A tryptophan near the N-terminus is the most distinctive residue of this site, which belongs to a PX domain-containing protein from Cucujiformia. Facing it is a helical minibinder of 84 residues. Every structure and binding effect described here is computed, not measured.

Target sequence: MACFWFNQNKTRIEIPSTEEIANVTFYKIQVFVGEFNWTVNHRYSEFYQLHNQLVVDHGVSKDILPSKKVIRNKHLMFIENRRKGLEEYLQKILIFLKTNYAQVVCRFFTF

Starting binder: QSVEEFFEEQAEEILKFLRDNNASPEETREFLRLQFRKEEEIFAAAAASSSGSSSSSEYERELKKRFEREVKKMMKEIERRRRQ

Predicted complex (target, then binder):
């Protein structure tokens, strides 16, 4: 099981920055698994898809994902607040799942 | 040996290699991506052949051999990069 990497080691994440590609904001996720680390990039809609699966399959609370609504008149502040919220969200997910990470979570941190 | 046991053993070998060779973040991620794809392939093949056919067992064994070959290719490529 590919989650073996994540379940056998301490796993933590940070979202240190964002990147705009073709007018879409991508959140750069730094993944740490034991002594190894790498980066994956995801846009908000991918967090939303992950969250929906976790709510249905793992009993994750609906309320912990930052809102999908966009605040248009303060774009940089909106993006920074969302970055912080998504970082906290993923950290809460890791705590909630402990050492029983779903394959969808491990895949999210890989692809 | 179960499919799960096979992949756990492969993962331990890969992690040791990555550690011993100071693999880059990108190289580490490449191995993990390979394992995800091959697991999906082999479990899908196992599910499709749950009827217990002996040809299904041979196909599963062939997929495991392909995975081992791909891992060794990636290991050799990393070793080659280190010599440059």
């Amino acid at each position: 099981m590919a989650c073996f990497w994540f379940n056998q080691n301490k796993t933590r994440i940070e979202i240190p920055s964002t990147e705009e590609i073709a007018n879409v904001t991508f959140y750069k996720i730094q993944v740490f698994v034991g002594e190894f680390n790498w980066t994956v990039n995801h846009r908000y809609s991918e967090f939303y898809q992950l969250h929906n699966q976790l709510v249905v399959d793992h009993g994750v609370s609906k309320d912990i994902l930052p809102s999908k609504k966009v605040i248009r008149n303060k774009h940089l502040m909106f993006i920074e607040n969302r970055r912080k919220g998504l970082e906290e969200y993923l950290q809460k997910i890791l705590i909630f799942l402990k050492t029983n990470y779903a394959q969808v979570v491990c895949r999210f941190f890989t692809f | 040996q179960s499919v799960e046991e096979f992949f756990e053993e492969q993962a331990e070998e890969i992690l040791k290699f990555l550690r011993d060779n100071n693999a880059s973040p990108e190289e580490t991620r490449e191995f993990l991506r390979l394992q995800f794809r091959k697991e999906e392939e082999i479990f899908a093949a196992a599910a499709a052949s749950s009827s217990g056919s002996s040809s299904s067992s041979e196909y599963e064994r062939e997929l495991k051999k392909r995975f081992e070959r791909e891992v060794k290719k990636m290991m050799k490529e990393i070793e080659r990069r280190r010599r440059q």

Each round edits the baseline, the best binder so far. At the start, binder helix 1 lies against target Phe4, Trp5, Glu35 and Phe36. Helix 2 shares Trp5 and extends across target Trp38, Thr110 and Phe111.

Problem: Does Leu32Ala + Arg33His improve binding to the target?

Solution: No, predicted binding is far worse. On helix 2, Leu32 nestles among target Trp5, Phe6, Trp38 and Thr110, whereas alanine only grazes Trp5 and Thr110. His33 keeps the arginine's contacts with target Thr110 and Phe111 and adds a hydrogen bond. Lost hydrophobic bulk at 32 is thus the likelier cause, though neither edit is tested alone.

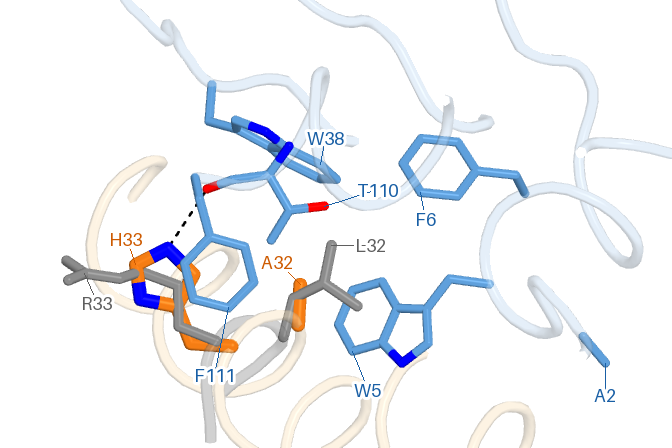
Leu32Ala + Arg33His beside target Trp5, Trp38, Thr110 and Phe111, with old side chains gray, new ones orange and target residues blue. These views use one predicted model apiece and draw its polar contacts as dashes; only those that persist from model to model count as bonds in the text.

Problem: Can Leu18Ala + Glu40Trp be regarded as beneficial for engaging the target?

Solution: No, it is predicted to be highly detrimental. Leu18 on helix 1 covers target Trp5 and Phe36, while Glu40 on helix 2 forms a salt bridge with target Arg107. The variant docks differently, with Ala18 against target Phe4 and Trp40 lacking a lasting partner. Both a hydrophobic contact and a charge pair are given up.

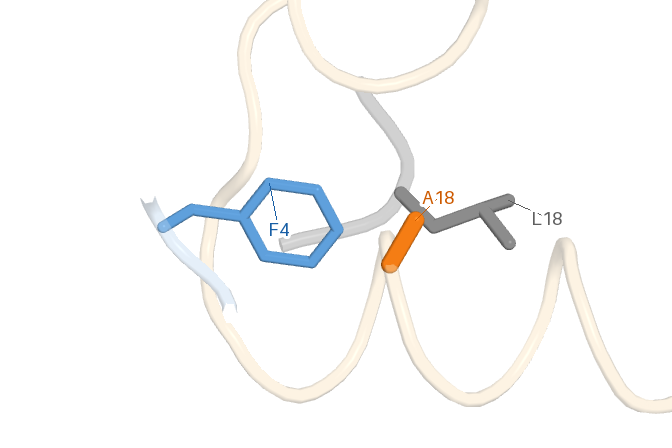
Leu18Ala near target Phe4, with the old binder overlaid on the new pose.

Problem: What does Arg19His + Leu32Tyr + Phe36Glu + Arg37Phe do to the binder's affinity?

Solution: It sharply lowers predicted affinity, and no reliable docking emerges. In the baseline, Arg19 pairs with target Glu35, Leu32 sits among aromatic rings, and binder Phe36 and Arg37 both meet target Phe111. Placing a carboxylate at the well-packed position 36 is plausibly costly, but any of the four edits could contribute.

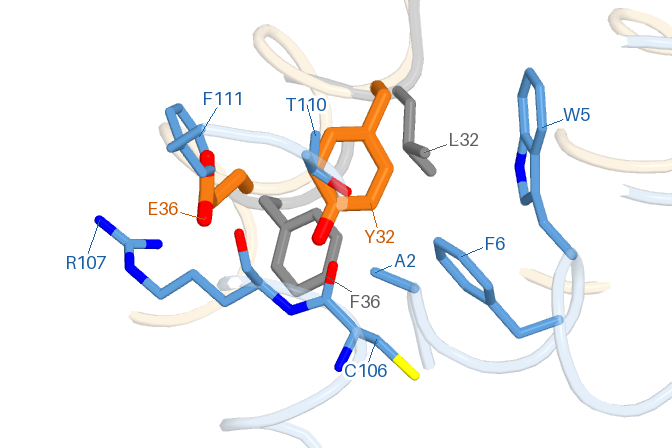
Phe36Glu + Leu32Tyr overlaid on the earlier pose, near target Trp5, Phe6, Arg107 and Phe111.

Problem: Is binding lower or higher after Arg33Phe + Arg37Met?

Solution: Much lower, by prediction, so the starting design remains the baseline. Both helix 2 arginines lean on target Phe111, and Arg33 also touches target Thr110. Hydrophobic replacements might seem to suit that ring, yet the variant cannot be placed with confidence. Perhaps this patch prefers long chains with charged tips that can face water.

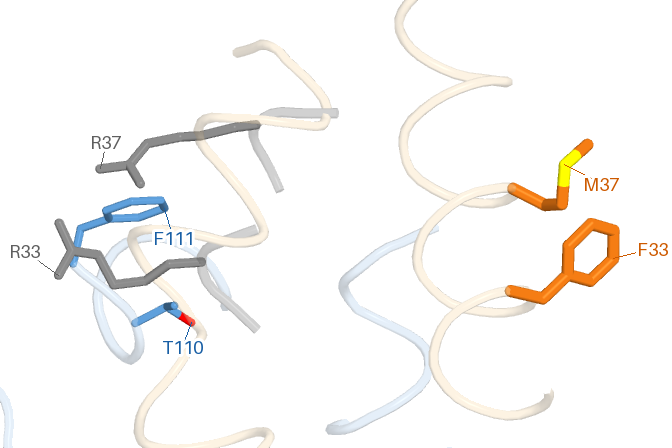
Arg33Phe + Arg37Met overlaid on the earlier pose, beside target Thr110 and Phe111.

Problem: Does Glu12Ser + Arg33Lys improve binding?

Solution: Yes, predicted binding improves, and both edits enter the baseline. Ser12 on helix 1 only brushes target Phe4, where the glutamate rested. Lys33 keeps the positive charge and the contact with target Phe111 but leaves Thr110. Binder Gln35 gains a hydrogen bond to the backbone of target Met1. These small changes do not clearly explain the gain.

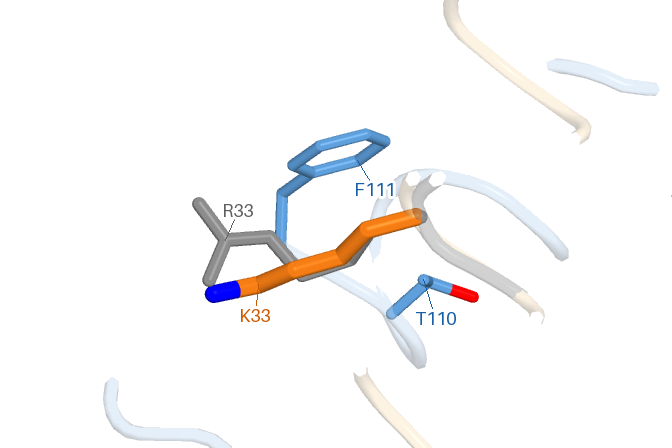
Arg33Lys beside target Thr110 and Phe111.

Problem: Can Glu8Ala + Ala11Gln be considered beneficial?

Solution: No, it is detrimental to modelled binding. Both helix 1 positions originally touch target Phe4. Gln11 extends to target Trp5 as well, but Ala8 has no steady contact. Binder Phe31 also loses Trp5, and Leu32 loses target Phe6 and Thr110, which suggests looser packing at the center.

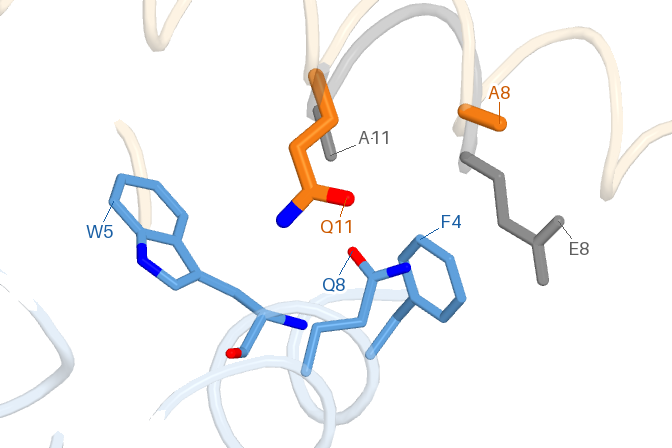
Glu8Ala + Ala11Gln with target Phe4, Trp5 and Gln8.

Problem: What does Ala11Gln + Leu15Gln do to affinity?

Solution: Nothing meaningful; predicted affinity holds steady and the baseline stays. Gln11 again reaches target Trp5 and now hydrogen-bonds to target Gln8. One turn along, Gln15 retains the leucine's contacts with target Trp5 and Phe36. Binder Phe31 and Gln35 lose contacts, possibly offsetting what Gln11 adds.

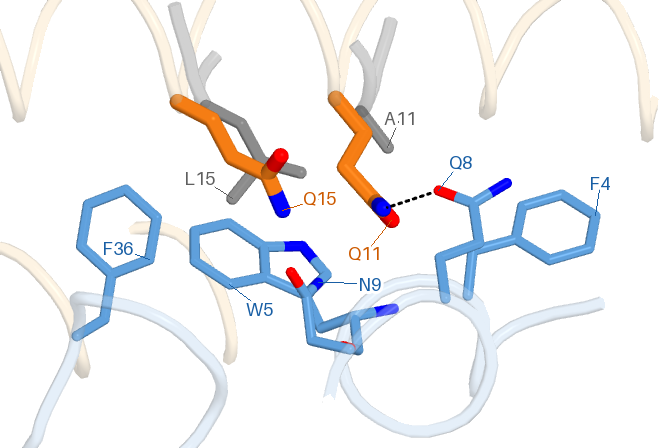
Ala11Gln + Leu15Gln with target Phe4, Trp5, Gln8 and Phe36.

Problem: Is binding lower or higher after Arg29Glu + Glu39Lys?

Solution: It is predicted to be far lower, with no dependable bound arrangement. In the baseline, Arg29 lies along target Trp38 and Val40 and hydrogen-bonds to the Thr110 backbone. Further along helix 2, Glu39 bonds to target Gln103 and the backbone of Met1 and Ala2. Reversing both charges also exchanges donors and acceptors, which probably disrupts these bonds.

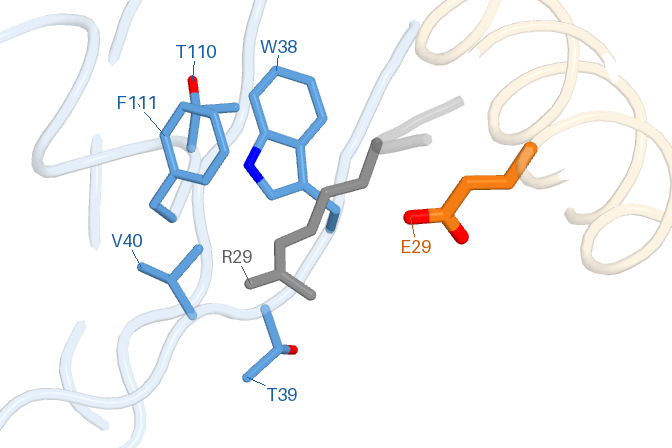
Arg29Glu overlaid on the earlier pose, near target Trp38, Val40 and Thr110.

Problem: Does Ala11Gln + Arg29Gln + Leu32Phe + Phe36Val improve binding?

Solution: Yes, computed binding improves, and all four edits are carried forward. The binder shifts, with Phe32 keeping target Trp5, Phe6 and Trp38 and trading Ala2 and Thr110 for target Val33 and Phe36. The smaller binder Val36 retains target Cys106 and Phe111. Gln29 preserves the bond to the target's Thr110 backbone, and Gln11 meets target Trp5 and Phe36 while bonding to Asn9. Binder Phe7 gains contact with target Phe4 and a backbone hydrogen bond to Trp5. A nonpolar ring at 32 plausibly suits the aromatic cluster, but the credit belongs to the combination.

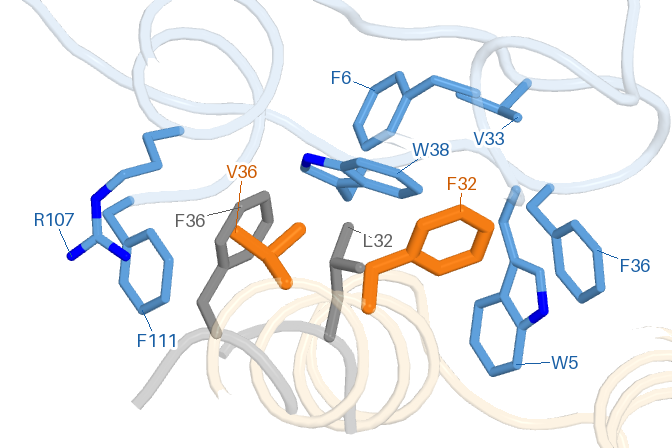
Leu32Phe + Phe36Val among target Trp5, Phe6, Val33, Phe36, Trp38 and Phe111.

Problem: Can Phe7Tyr + Phe67Trp be regarded as beneficial?

Solution: No, it is strongly detrimental to predicted binding. Tyr7 on helix 1 still touches target Phe4 but loses the backbone bond to Trp5. On helix 3, position 67 moves from target Trp5 to Phe4. The pose shifts, and binder Glu4 and Glu8 leave Phe4, so the larger, more polar rings may fit poorly here.

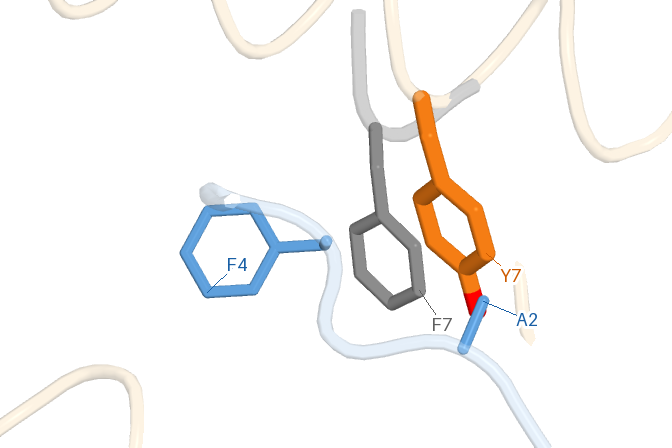
Phe7Tyr near target Ala2 and Phe4, with the old binder overlaid on the new pose.

Problem: What does Leu15Arg + Arg19Ile + Gln29Arg + Glu39Lys do to affinity?

Solution: It greatly lowers expected affinity and leaves the binder's placement uncertain. The edits put a charge where Leu15 meets target Glu35 and Phe36, remove Arg19's salt bridge to Glu35, and restore arginine beside target Trp38. They also replace Glu39, which bonds to the backbone of target Cys3 and Phe4. Lysine cannot accept those bonds, making Glu39Lys a suspect again, though never an isolated one.

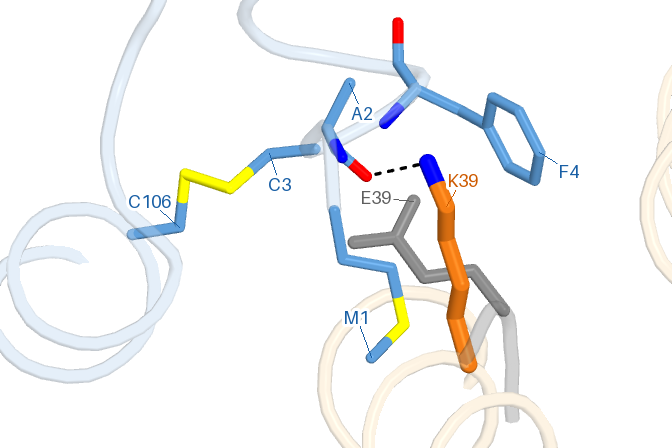
Glu39Lys near target Met1, Ala2, Cys3 and Phe4.

Problem: Is binding lower or higher after Phe31Trp + Lys33Glu + Gln35Ile + Arg37Lys?

Solution: Far lower in the prediction, which yields no trustworthy complex. On the baseline's helix 2, Gln35 rests against target Trp5 and Phe31 skims it, while Lys33 and Arg37 contact target Phe111. The edits may disturb both patches, through altered shape at the first and reversed charge at the second.

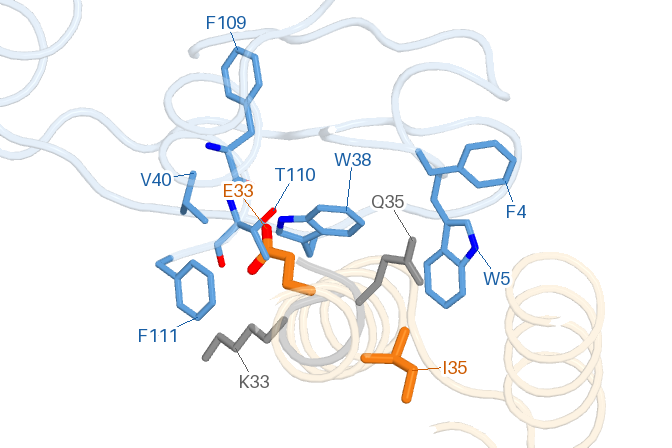
Lys33Glu + Gln35Ile overlaid on the earlier pose, near target Trp5, Thr110 and Phe111.

Problem: Does Phe7Leu + Glu40Ala improve binding?

Solution: No, it makes modelled binding much worse. Leu7 keeps target Phe4 but, like tyrosine, loses the backbone bond to Trp5 as the pose shifts. Binder Glu4 and Glu8 again leave Phe4, hinting that phenylalanine helps seat helix 1. Ala40 also cannot make the glutamate's hydrogen bond to target Gln103.

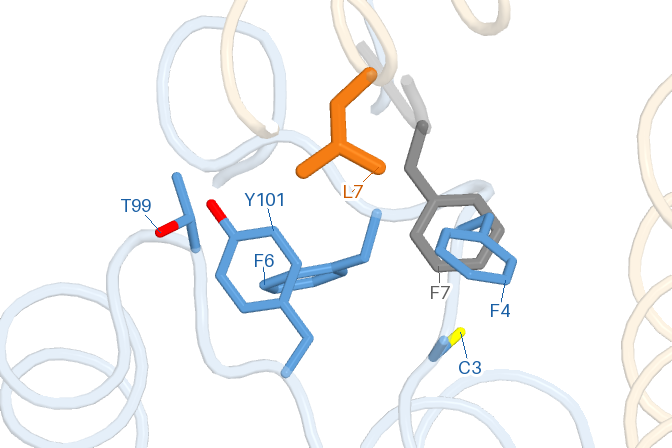
Phe7Leu near target Cys3, Phe4 and Phe6, with the old binder overlaid on the new pose.

Problem: Can Leu15Gln + Pro25Gln be considered beneficial?

Solution: Yes, it is predicted to be beneficial, and both edits join the baseline. Gln15 stays against target Glu35 and Phe36 and adds a hydrogen bond to Glu35. Early in helix 2, Gln25 keeps the proline's contact with target Trp38 and bonds to Gln30, Asn37 and Thr39 on the target's strands. The amides seem to add polar partners while preserving most of the packing, though their separate shares are unknown.

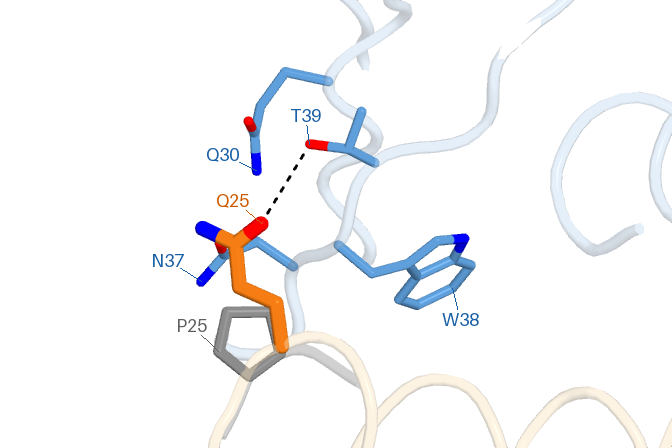
Pro25Gln with target Gln30, Asn37, Trp38 and Thr39.

Problem: What does Glu4Asp + Glu8Ala + Phe32Leu + Glu40Ile do to affinity?

Solution: It lowers predicted affinity. Asp4 and Ala8 still touch target Phe4, and Asp4 bonds to the Met1 backbone. However, Leu32 gives up target Val33 and Phe36 while regaining Thr110, and Ile40 touches target Gln103 without a hydrogen bond. Binder Phe7 and Gln11 lose hydrogen bonds too. This fits a preference for phenylalanine at 32 without proving it.

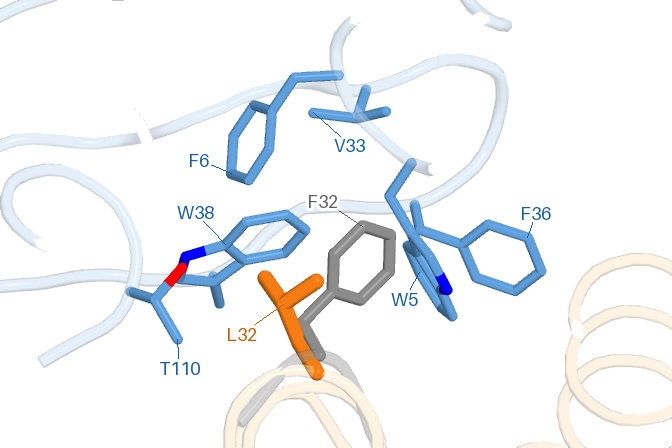
Phe32Leu among target Trp5, Phe6, Val33, Phe36, Trp38 and Thr110.

Problem: Is binding lower or higher after Lys33Leu + Phe43Tyr?

Solution: Predicted binding is much lower. Leu33 touches target Thr110 and Phe111 as lysine does, but without the charge. Further along helix 2, Tyr43 loses target Phe4 and bonds to the Met1 backbone. Binder Gln11 slips off target Phe36, and Gln15 off target Glu35. The local contacts alone do not explain so large a drop.

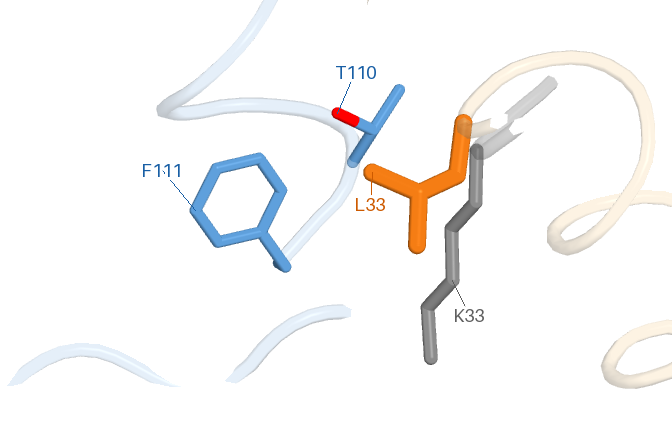
Lys33Leu beside target Thr110 and Phe111.

The best design overall carries Ala11Gln + Glu12Ser + Leu15Gln + Pro25Gln + Arg29Gln + Leu32Phe + Arg33Lys + Phe36Val. It is predicted to bind far better than the start, with a confidently modelled interface.

Final binder: QSVEEFFEEQQSEIQKFLRDNNASQEETQEFFKLQVRKEEEIFAAAAASSSGSSSSSEYERELKKRFEREVKKMMKEIERRRRQ

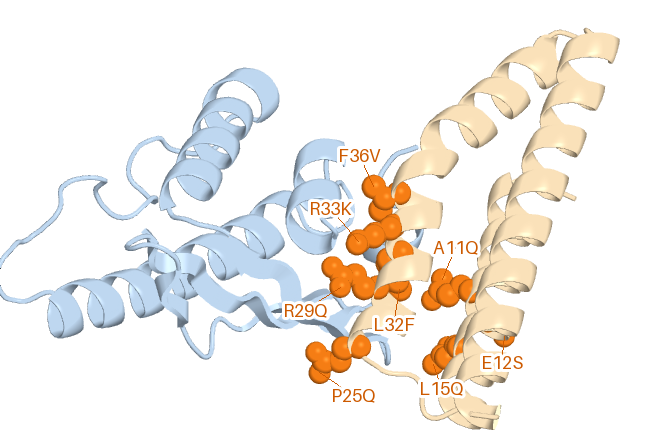
The final complex, with the target pale blue, the binder pale orange and side chains that differ from the start as orange spheres.

Because edits always come in groups, the preferences at single positions are inferences. The predictions favor a nonpolar center, with binder Phe32 among target Trp5, Phe6, Val33, Phe36 and Trp38, accompanied by a compact Val36 against target Phe111. They also favor keeping phenylalanine at binder positions 7, 43 and 67, around target Phe4 and Trp5.

Around that center, they favor polar side chains that both pack and hydrogen-bond, namely glutamines at binder positions 11, 15, 25 and 29. The charged residues to keep are Arg19 for target Glu35, Lys33 and Arg37 for target Phe111, Glu39 for the target's N-terminal backbone and Glu40 for target Gln103. The predictions count against designs that put alanine at binder position 8, 18 or 32, remove the positive charge at 33, bring glutamate to 29 or 36, reverse the charge at 39, or make 40 hydrophobic.